A tyrosine on a strand of peptidyl-tRNA hydrolase stands out at this site, an aromatic ring among leucines and valines, with a lysine-rich helix and tail alongside. The target is an animal form of the enzyme, and the binder is a 78-residue, three-helix minibinder. All structures here are computed, and every statement about binding comes from a prediction of interface quality, with nothing measured.

Target sequence: MLPRVVGSSSSSSCSSSMAAPGSGGGSRLLVQYVVVRSDLLHSLSWPLGAVITQACHAATAAIHLHYSDPDTQEYLTHLDTMHKVVLQAPDETCLSSLSATLSEKGIAHKLWMEQPENIATCLALKPYPKETVQPFLKKLKLFK

Starting binder: DRLERIRRRGRRMLILAGYAALIQNEDDIRDLERDLREIERLREELGSDDPELIAIIRRGRRMIREIRREYDREQAAQ

The two are predicted to dock like this:
Amino acid sequence: MLPRVVGSSSSSSCSSSMAAPGSGGGSRLLVQYVVVRSDLLHSLSWPLGAVITQACHAATAAIHLHYSDPDTQEYLTHLDTMHKVVLQAPDETCLSSLSATLSEKGIAHKLWMEQPENIATCLALKPYPKETVQPFLKKLKLFK
Amino acid sequence: DRLERIRRRGRRMLILAGYAALIQNEDDIRDLERDLREIERLREELGSDDPELIAIIRRGRRMIREIRREYDREQAAQ
């Protein structure tokens, strides 16, 4: 009977257990949202691995570009429990419009431009609480 | 074979529910509710008492119900 390996070797009082939104608890659940063009797979017949690679590119770049952000730092503190959600955009126009909206609202993200074709394939946000970014993403379905 | 296909659908449903909880898009919630109803119907038709399938259905019902409640709460607040 072993307890757990609760990695938090720090003695900080973790408040992630049952906190309601806005309760002022120290930690909030951080998620990196990734939006991938579904037409790459379904219309343009990209191999599955190439589509997956687009998400990897965007997610990595978004982390690097926003590495000093406190949310990114907190997200990276718990490597065994990080969360990502992959959503779909139906085409390049939808993805580009979303990127423009996120930029207008000051939401940190990376729009990935695949070379040599110079086309947008994917975007990834930096890590955010769901509540901060859900209004901009709620019309997008999960990538299935 | 038929039981295994139903179990695979159920396991897929549970995976998608986990992600749906982190975004709460209503179309995804409706898809999950539909999947749960269909899996429940298929189990009834098969007459199966398979413990894994029963556990999948129980867990799926719990997860999807909570996702729906949270979505509805957020819509009422806005």

At the start, the binder's Tyr19 and Leu22, on helix 1, lie against the target's strands. The loop from Ile23 to Asn25 spans the target's Tyr33 and its lysine-rich stretch, while helix 2 presents aspartates to the tail. Each round mutates the current lead, which is initially this design.

## Round 1: position 28

Asp28Ser makes predicted affinity fall sharply. On helix 2, Asp28 packs against the target's Lys141 and Leu142, hydrogen-bonds to the Leu142 backbone and forms a salt bridge with Lys144. With serine, the binder has no reliable placement. A short, neutral hydroxyl probably cannot replace a carboxylate that serves both backbone and lysine.

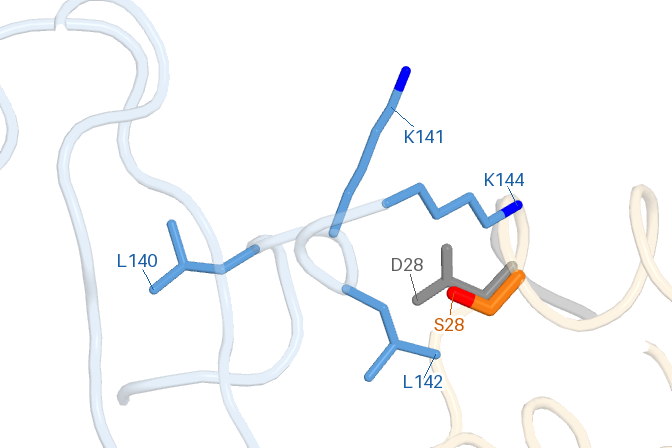
Asp28Ser beside the target's Leu140, Lys141, Leu142 and Lys144, with the old side chain gray, the new one orange and target residues blue. Throughout, dashed lines are the polar contacts of just the one model drawn; only those that persist from model to model count as bonds in the text.

## Round 2: position 20

With Ala20Val, predicted affinity falls steeply. Ala20, on helix 1, only grazes the target's Leu142, yet the valine variant yields no convincing complex. So light a contact explains little. There may be no room for branching here, or valine may suit the helix less well.

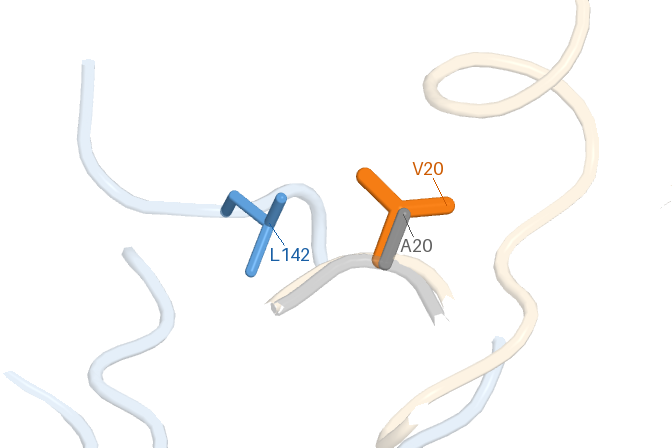
Ala20Val near the target's Leu142, with the variant laid onto the earlier pose.

## Round 3: positions 22 and 25

Leu22Pro + Asn25Tyr brings a large fall in predicted affinity. Leu22 rests on the target's His83 and Val85, and its backbone hydrogen-bonds to Tyr33. Asn25 bonds to the backbone of the target's Lys138 and Leu140. The variant has no dependable pose. Proline could distort the helix and tyrosine is unlikely to reproduce asparagine's bonds, so either might be responsible.

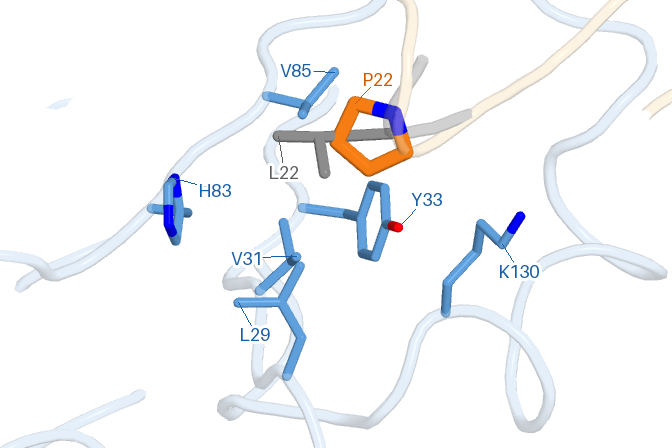
Leu22Pro, laid onto the earlier pose, among target residues including Tyr33, His83 and Val85.

## Round 4: positions 22 and 28

Predicted affinity falls a long way with Leu22Glu + Asp28Val, and again the binder does not dock convincingly. The pair puts a charge where leucine meets the target's Val85 and removes the carboxylate that pairs with Lys144. Both changes look unfavorable, but their effects cannot be separated.

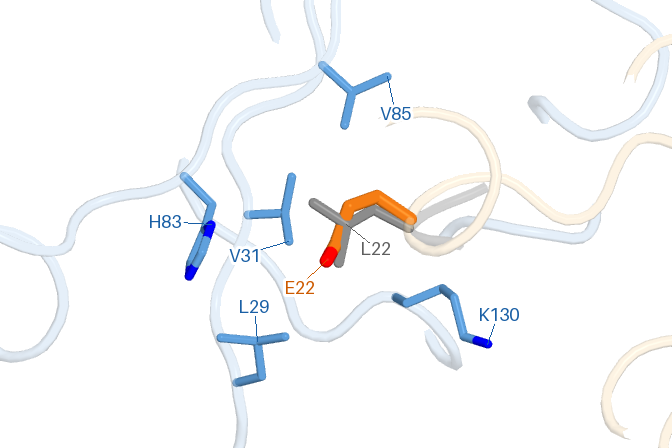
Leu22Glu, laid onto the earlier pose, near the target's Val31, His83 and Val85.

## Round 5: position 21

Ala21Leu leaves predicted affinity about the same. Either side chain at this helix 1 position merely brushes the target's Lys130, so the extra hydrophobic surface seems to go unused. A salt bridge appears between the binder's Glu70 and that lysine, without evident benefit. The starting design stays the current lead.

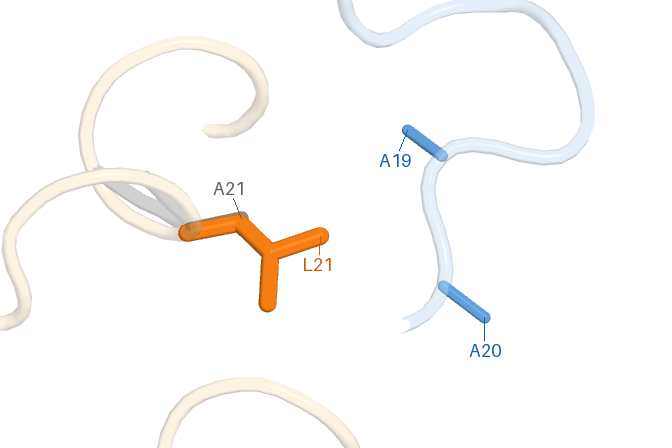
Ala21Leu with the target's Ala19 and Ala20, the old binder laid onto the new pose.

## Round 6: position 59

Arg59Glu makes predicted affinity rise. Neither residue at this helix 3 position holds a lasting contact with the target, so the contacts offer no explanation. A more negative binder may suit the lysine-rich site at long range, or the helix bundle may benefit internally. Glu59 is carried forward in the current lead.

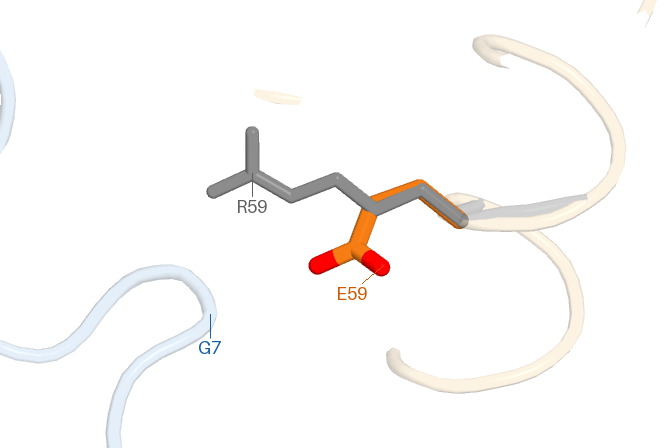
Arg59Glu with the target's Gly7, the old binder laid onto the new pose.

## Round 7: positions 23 and 59

For Ile23Leu + Glu59Arg, predicted affinity falls. In the loop, leucine keeps isoleucine's packing against the target's Tyr33, Leu87 and Leu137, but it rests against Gln134 where there was a backbone hydrogen bond. Arg59 still has no steady partner. Undoing the previous gain could account for the fall, so leucine's own effect is uncertain.

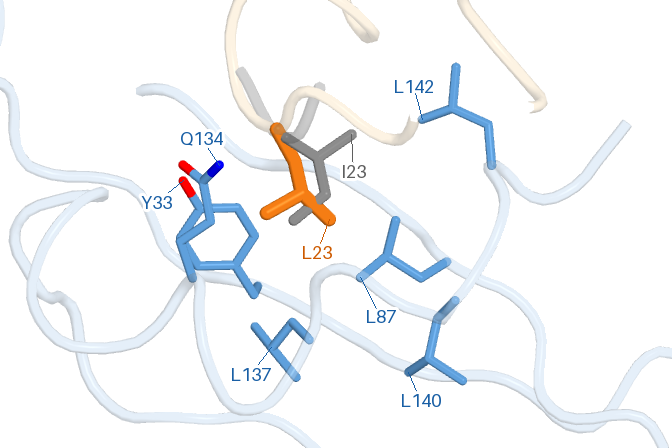
Ile23Leu among target residues including Tyr33, Leu87, Gln134 and Leu137.

## Round 8: position 21

Predicted affinity holds steady with Ala21Arg. Like alanine and leucine, arginine hardly reaches the target's Lys130. Tolerance of small, hydrophobic and charged residues suggests that this side chain has little part in the interface. The current lead keeps Ala21.

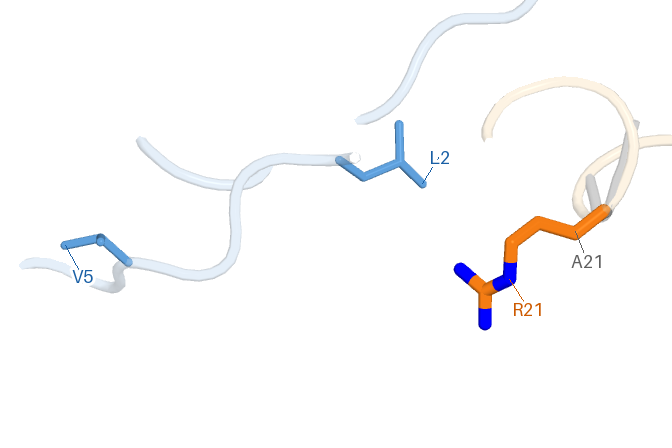
Ala21Arg with the target's Leu2 and Val5.

## Round 9: positions 16 and 70

Leu16Trp + Glu70Trp makes predicted affinity fall. Both original residues make only glancing contact, whereas Trp16 on helix 1 packs against the target's Leu142 and Lys144, and Trp70 on helix 3 against Lys130. The binder shifts: its Ala21 gains a backbone hydrogen bond to Lys130, and its Ile23 meets Leu142 but loses the bond to Gln134. The added packing may not repay that rearrangement, though neither tryptophan can be singled out.

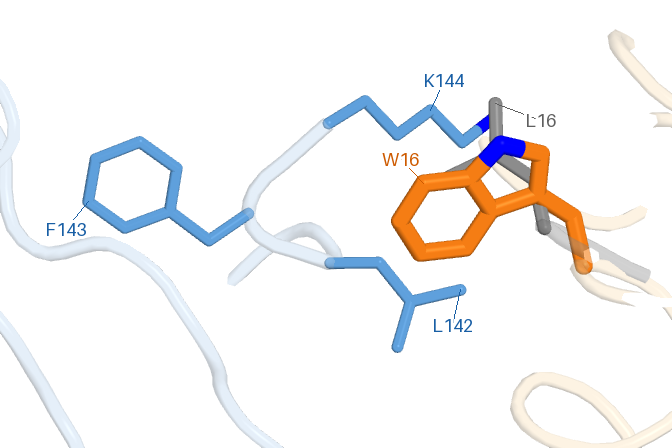
Leu16Trp beside the target's Leu142, Phe143 and Lys144.

## Round 10: position 28

Asp28Tyr sends predicted affinity falling far below the current lead, with no credible docking. A large neutral ring cannot supply the salt bridge to the target's Lys144 and is poorly shaped for the bond to the Leu142 backbone. Since small serine fares similarly, the missing carboxylate is a likelier cause than size alone.

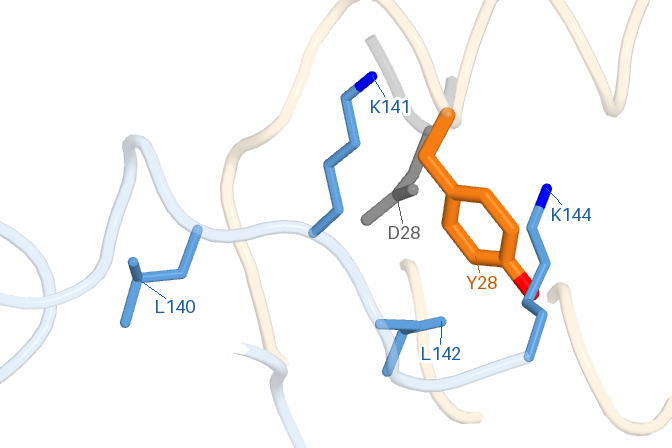
Asp28Tyr beside the target's Leu140, Lys141, Leu142 and Lys144.

## Round 11: positions 24 and 70

With Gln24Pro + Glu70Trp, predicted affinity rises. Gln24's hydrogen bond to the target's Lys130 gives way to one from the Pro24 backbone to Gln134, while Trp70 now lies across Lys130, Glu131 and Gln134. As the pose shifts, the binder's Ala21 backbone bonds to Lys130, its Gln75 bonds to Lys138, and its Ile23 exchanges the Gln134 bond for packing.

Proline may stiffen the loop while the indole covers the aliphatic stems of the target's polar side chains. Trp70 also appears in the weaker round 9 variant, so the credit belongs to the pair. Both mutations enter the current lead.

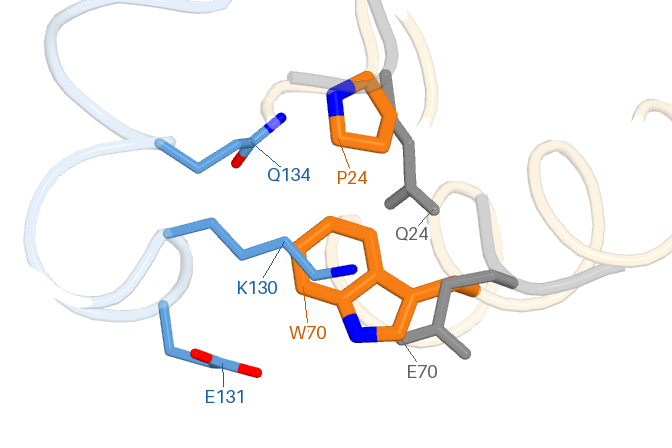
Glu70Trp + Gln24Pro against the target's Lys130, Glu131 and Gln134.

## Round 12: position 25

Asn25Leu causes a severe fall in predicted affinity, and no trustworthy pose remains. Asn25 packs on the target's Lys141 and hydrogen-bonds to the backbone of Lys138 and Leu140. Leucine is similar in size but has no side-chain amide, which points to those bonds as the requirement and fits the earlier Tyr25 variant.

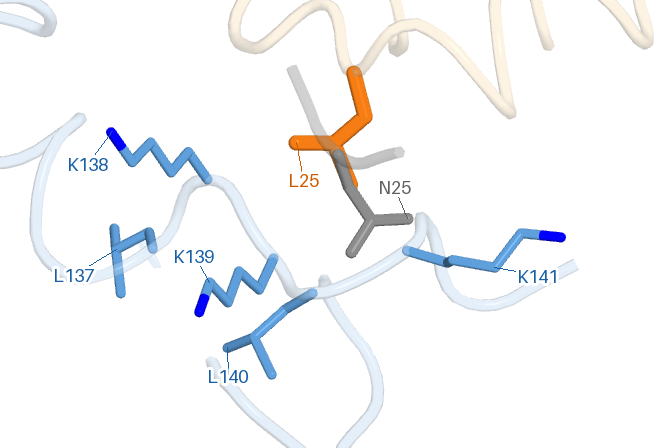
Asn25Leu beside the target's stretch from Leu137 to Lys141.

## Round 13: positions 20 and 22

Predicted affinity falls heavily with Ala20Lys + Leu22Tyr, leaving the binder without a well-defined placement. Lysine replaces the methyl group near the target's Leu142, and tyrosine replaces the leucine on His83 and Val85. Both could crowd the interface. Since valine alone is so costly at position 20, this says little about Tyr22 itself.

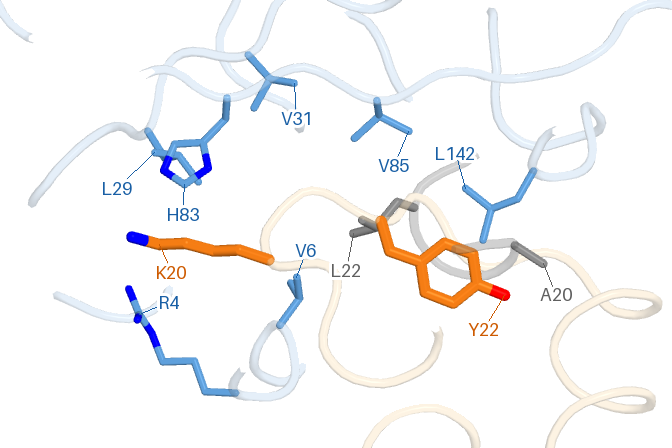
Leu22Tyr + Ala20Lys among target residues including Val31, His83, Val85 and Leu142.

## Round 14: position 18

Gly18Arg makes predicted affinity fall. Neither glycine nor arginine at this helix 1 position keeps a contact with the target, so the cause is unclear. Added positive charge may be unwelcome, although Arg21 is tolerated nearby, so any such effect would have to depend on position.

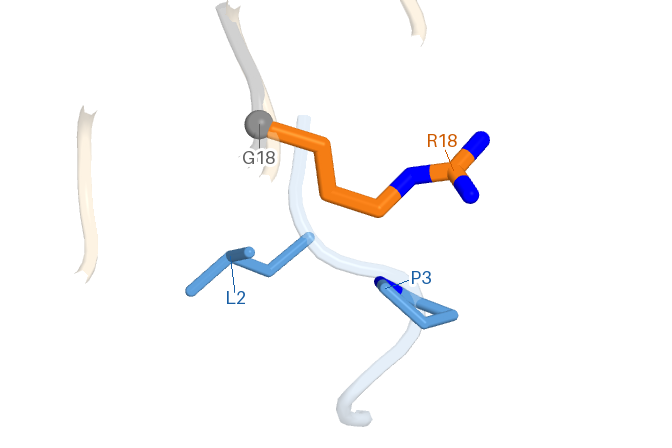
Gly18Arg with the target's Leu2 and Pro3.

## Round 15: position 23

Predicted affinity rises with Ile23Ala. Isoleucine packs on the target's Tyr33, Leu87, Gln134 and Leu137, whereas alanine retains only Tyr33. The binder's Pro24 now rests on Lys130 and gives up its bond to Gln134. The salt bridge from the binder's Asp31 to Lys144 also goes, as does Trp70's contact with Glu131.

These mostly lost contacts do not explain the gain. A smaller side chain may let the proline-containing loop settle with less strain. Ala23 joins the current lead.

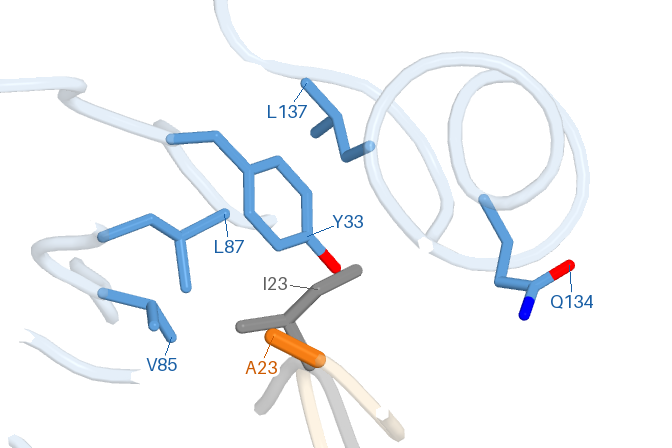
Ile23Ala among the target's Tyr33, Val85, Leu87, Gln134 and Leu137.

## Round 16: position 24

Pro24His produces a deep fall in predicted affinity. Proline touches just the target's Lys130, while histidine bonds to that residue's backbone and also packs on Tyr33, Gln134, Leu137 and Lys138. The binder shifts, however. Its Ala23 leaves Tyr33 for Leu142, its Asn25 trades the Leu140 backbone bond for one to Lys139, and its Trp70 loses Gln134. Histidine seems to gain its contacts by displacing better ones.

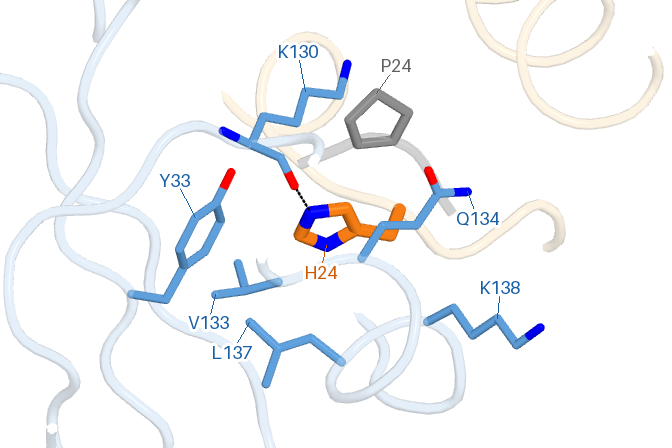
Pro24His among target residues including Tyr33, Lys130, Gln134 and Leu137, the old binder laid onto the new pose.

## The resulting design

The best design comes from round 15 and carries Ile23Ala + Gln24Pro + Arg59Glu + Glu70Trp. Its predicted affinity is far above that of the start, and its interface is modelled with confidence.

Final binder: DRLERIRRRGRRMLILAGYAALAPNEDDIRDLERDLREIERLREELGSDDPELIAIIREGRRMIREIRRWYDREQAAQ

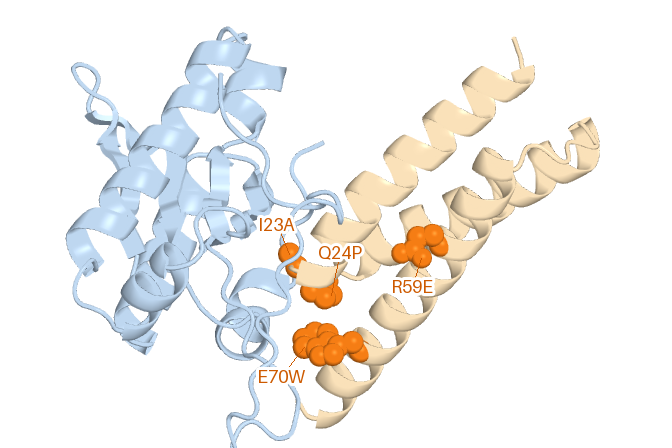
The whole final complex, with the target pale blue, the binder pale orange and side chains that differ from the start as orange spheres.

## What this target wants

The predictions most clearly favor precise polar anchors on the target's tail: the binder's Asn25 for the backbone of Lys138 and Leu140, and its Asp28 for the Leu142 backbone and Lys144. Every variant that replaces either has much lower predicted affinity.

Against the target's strands, the modelled interface uses the binder's aromatic Tyr19 and aliphatic Leu22, although Tyr19 is never mutated and Leu22 never alone. In the loop, the predictions favor a small Ala23 against the target's Tyr33, followed by Pro24, which arrives together with Trp70 lying on the target's Lys130 and Gln134. Away from the contacts, they prefer glutamate to arginine at position 59, while position 21 is permissive.

They argue against enlarging Ala20, placing arginine at 18 or histidine at 24, and pairing tryptophans at 16 and 70. Extra packing appears worthwhile only where it leaves the loop and its polar anchors well seated.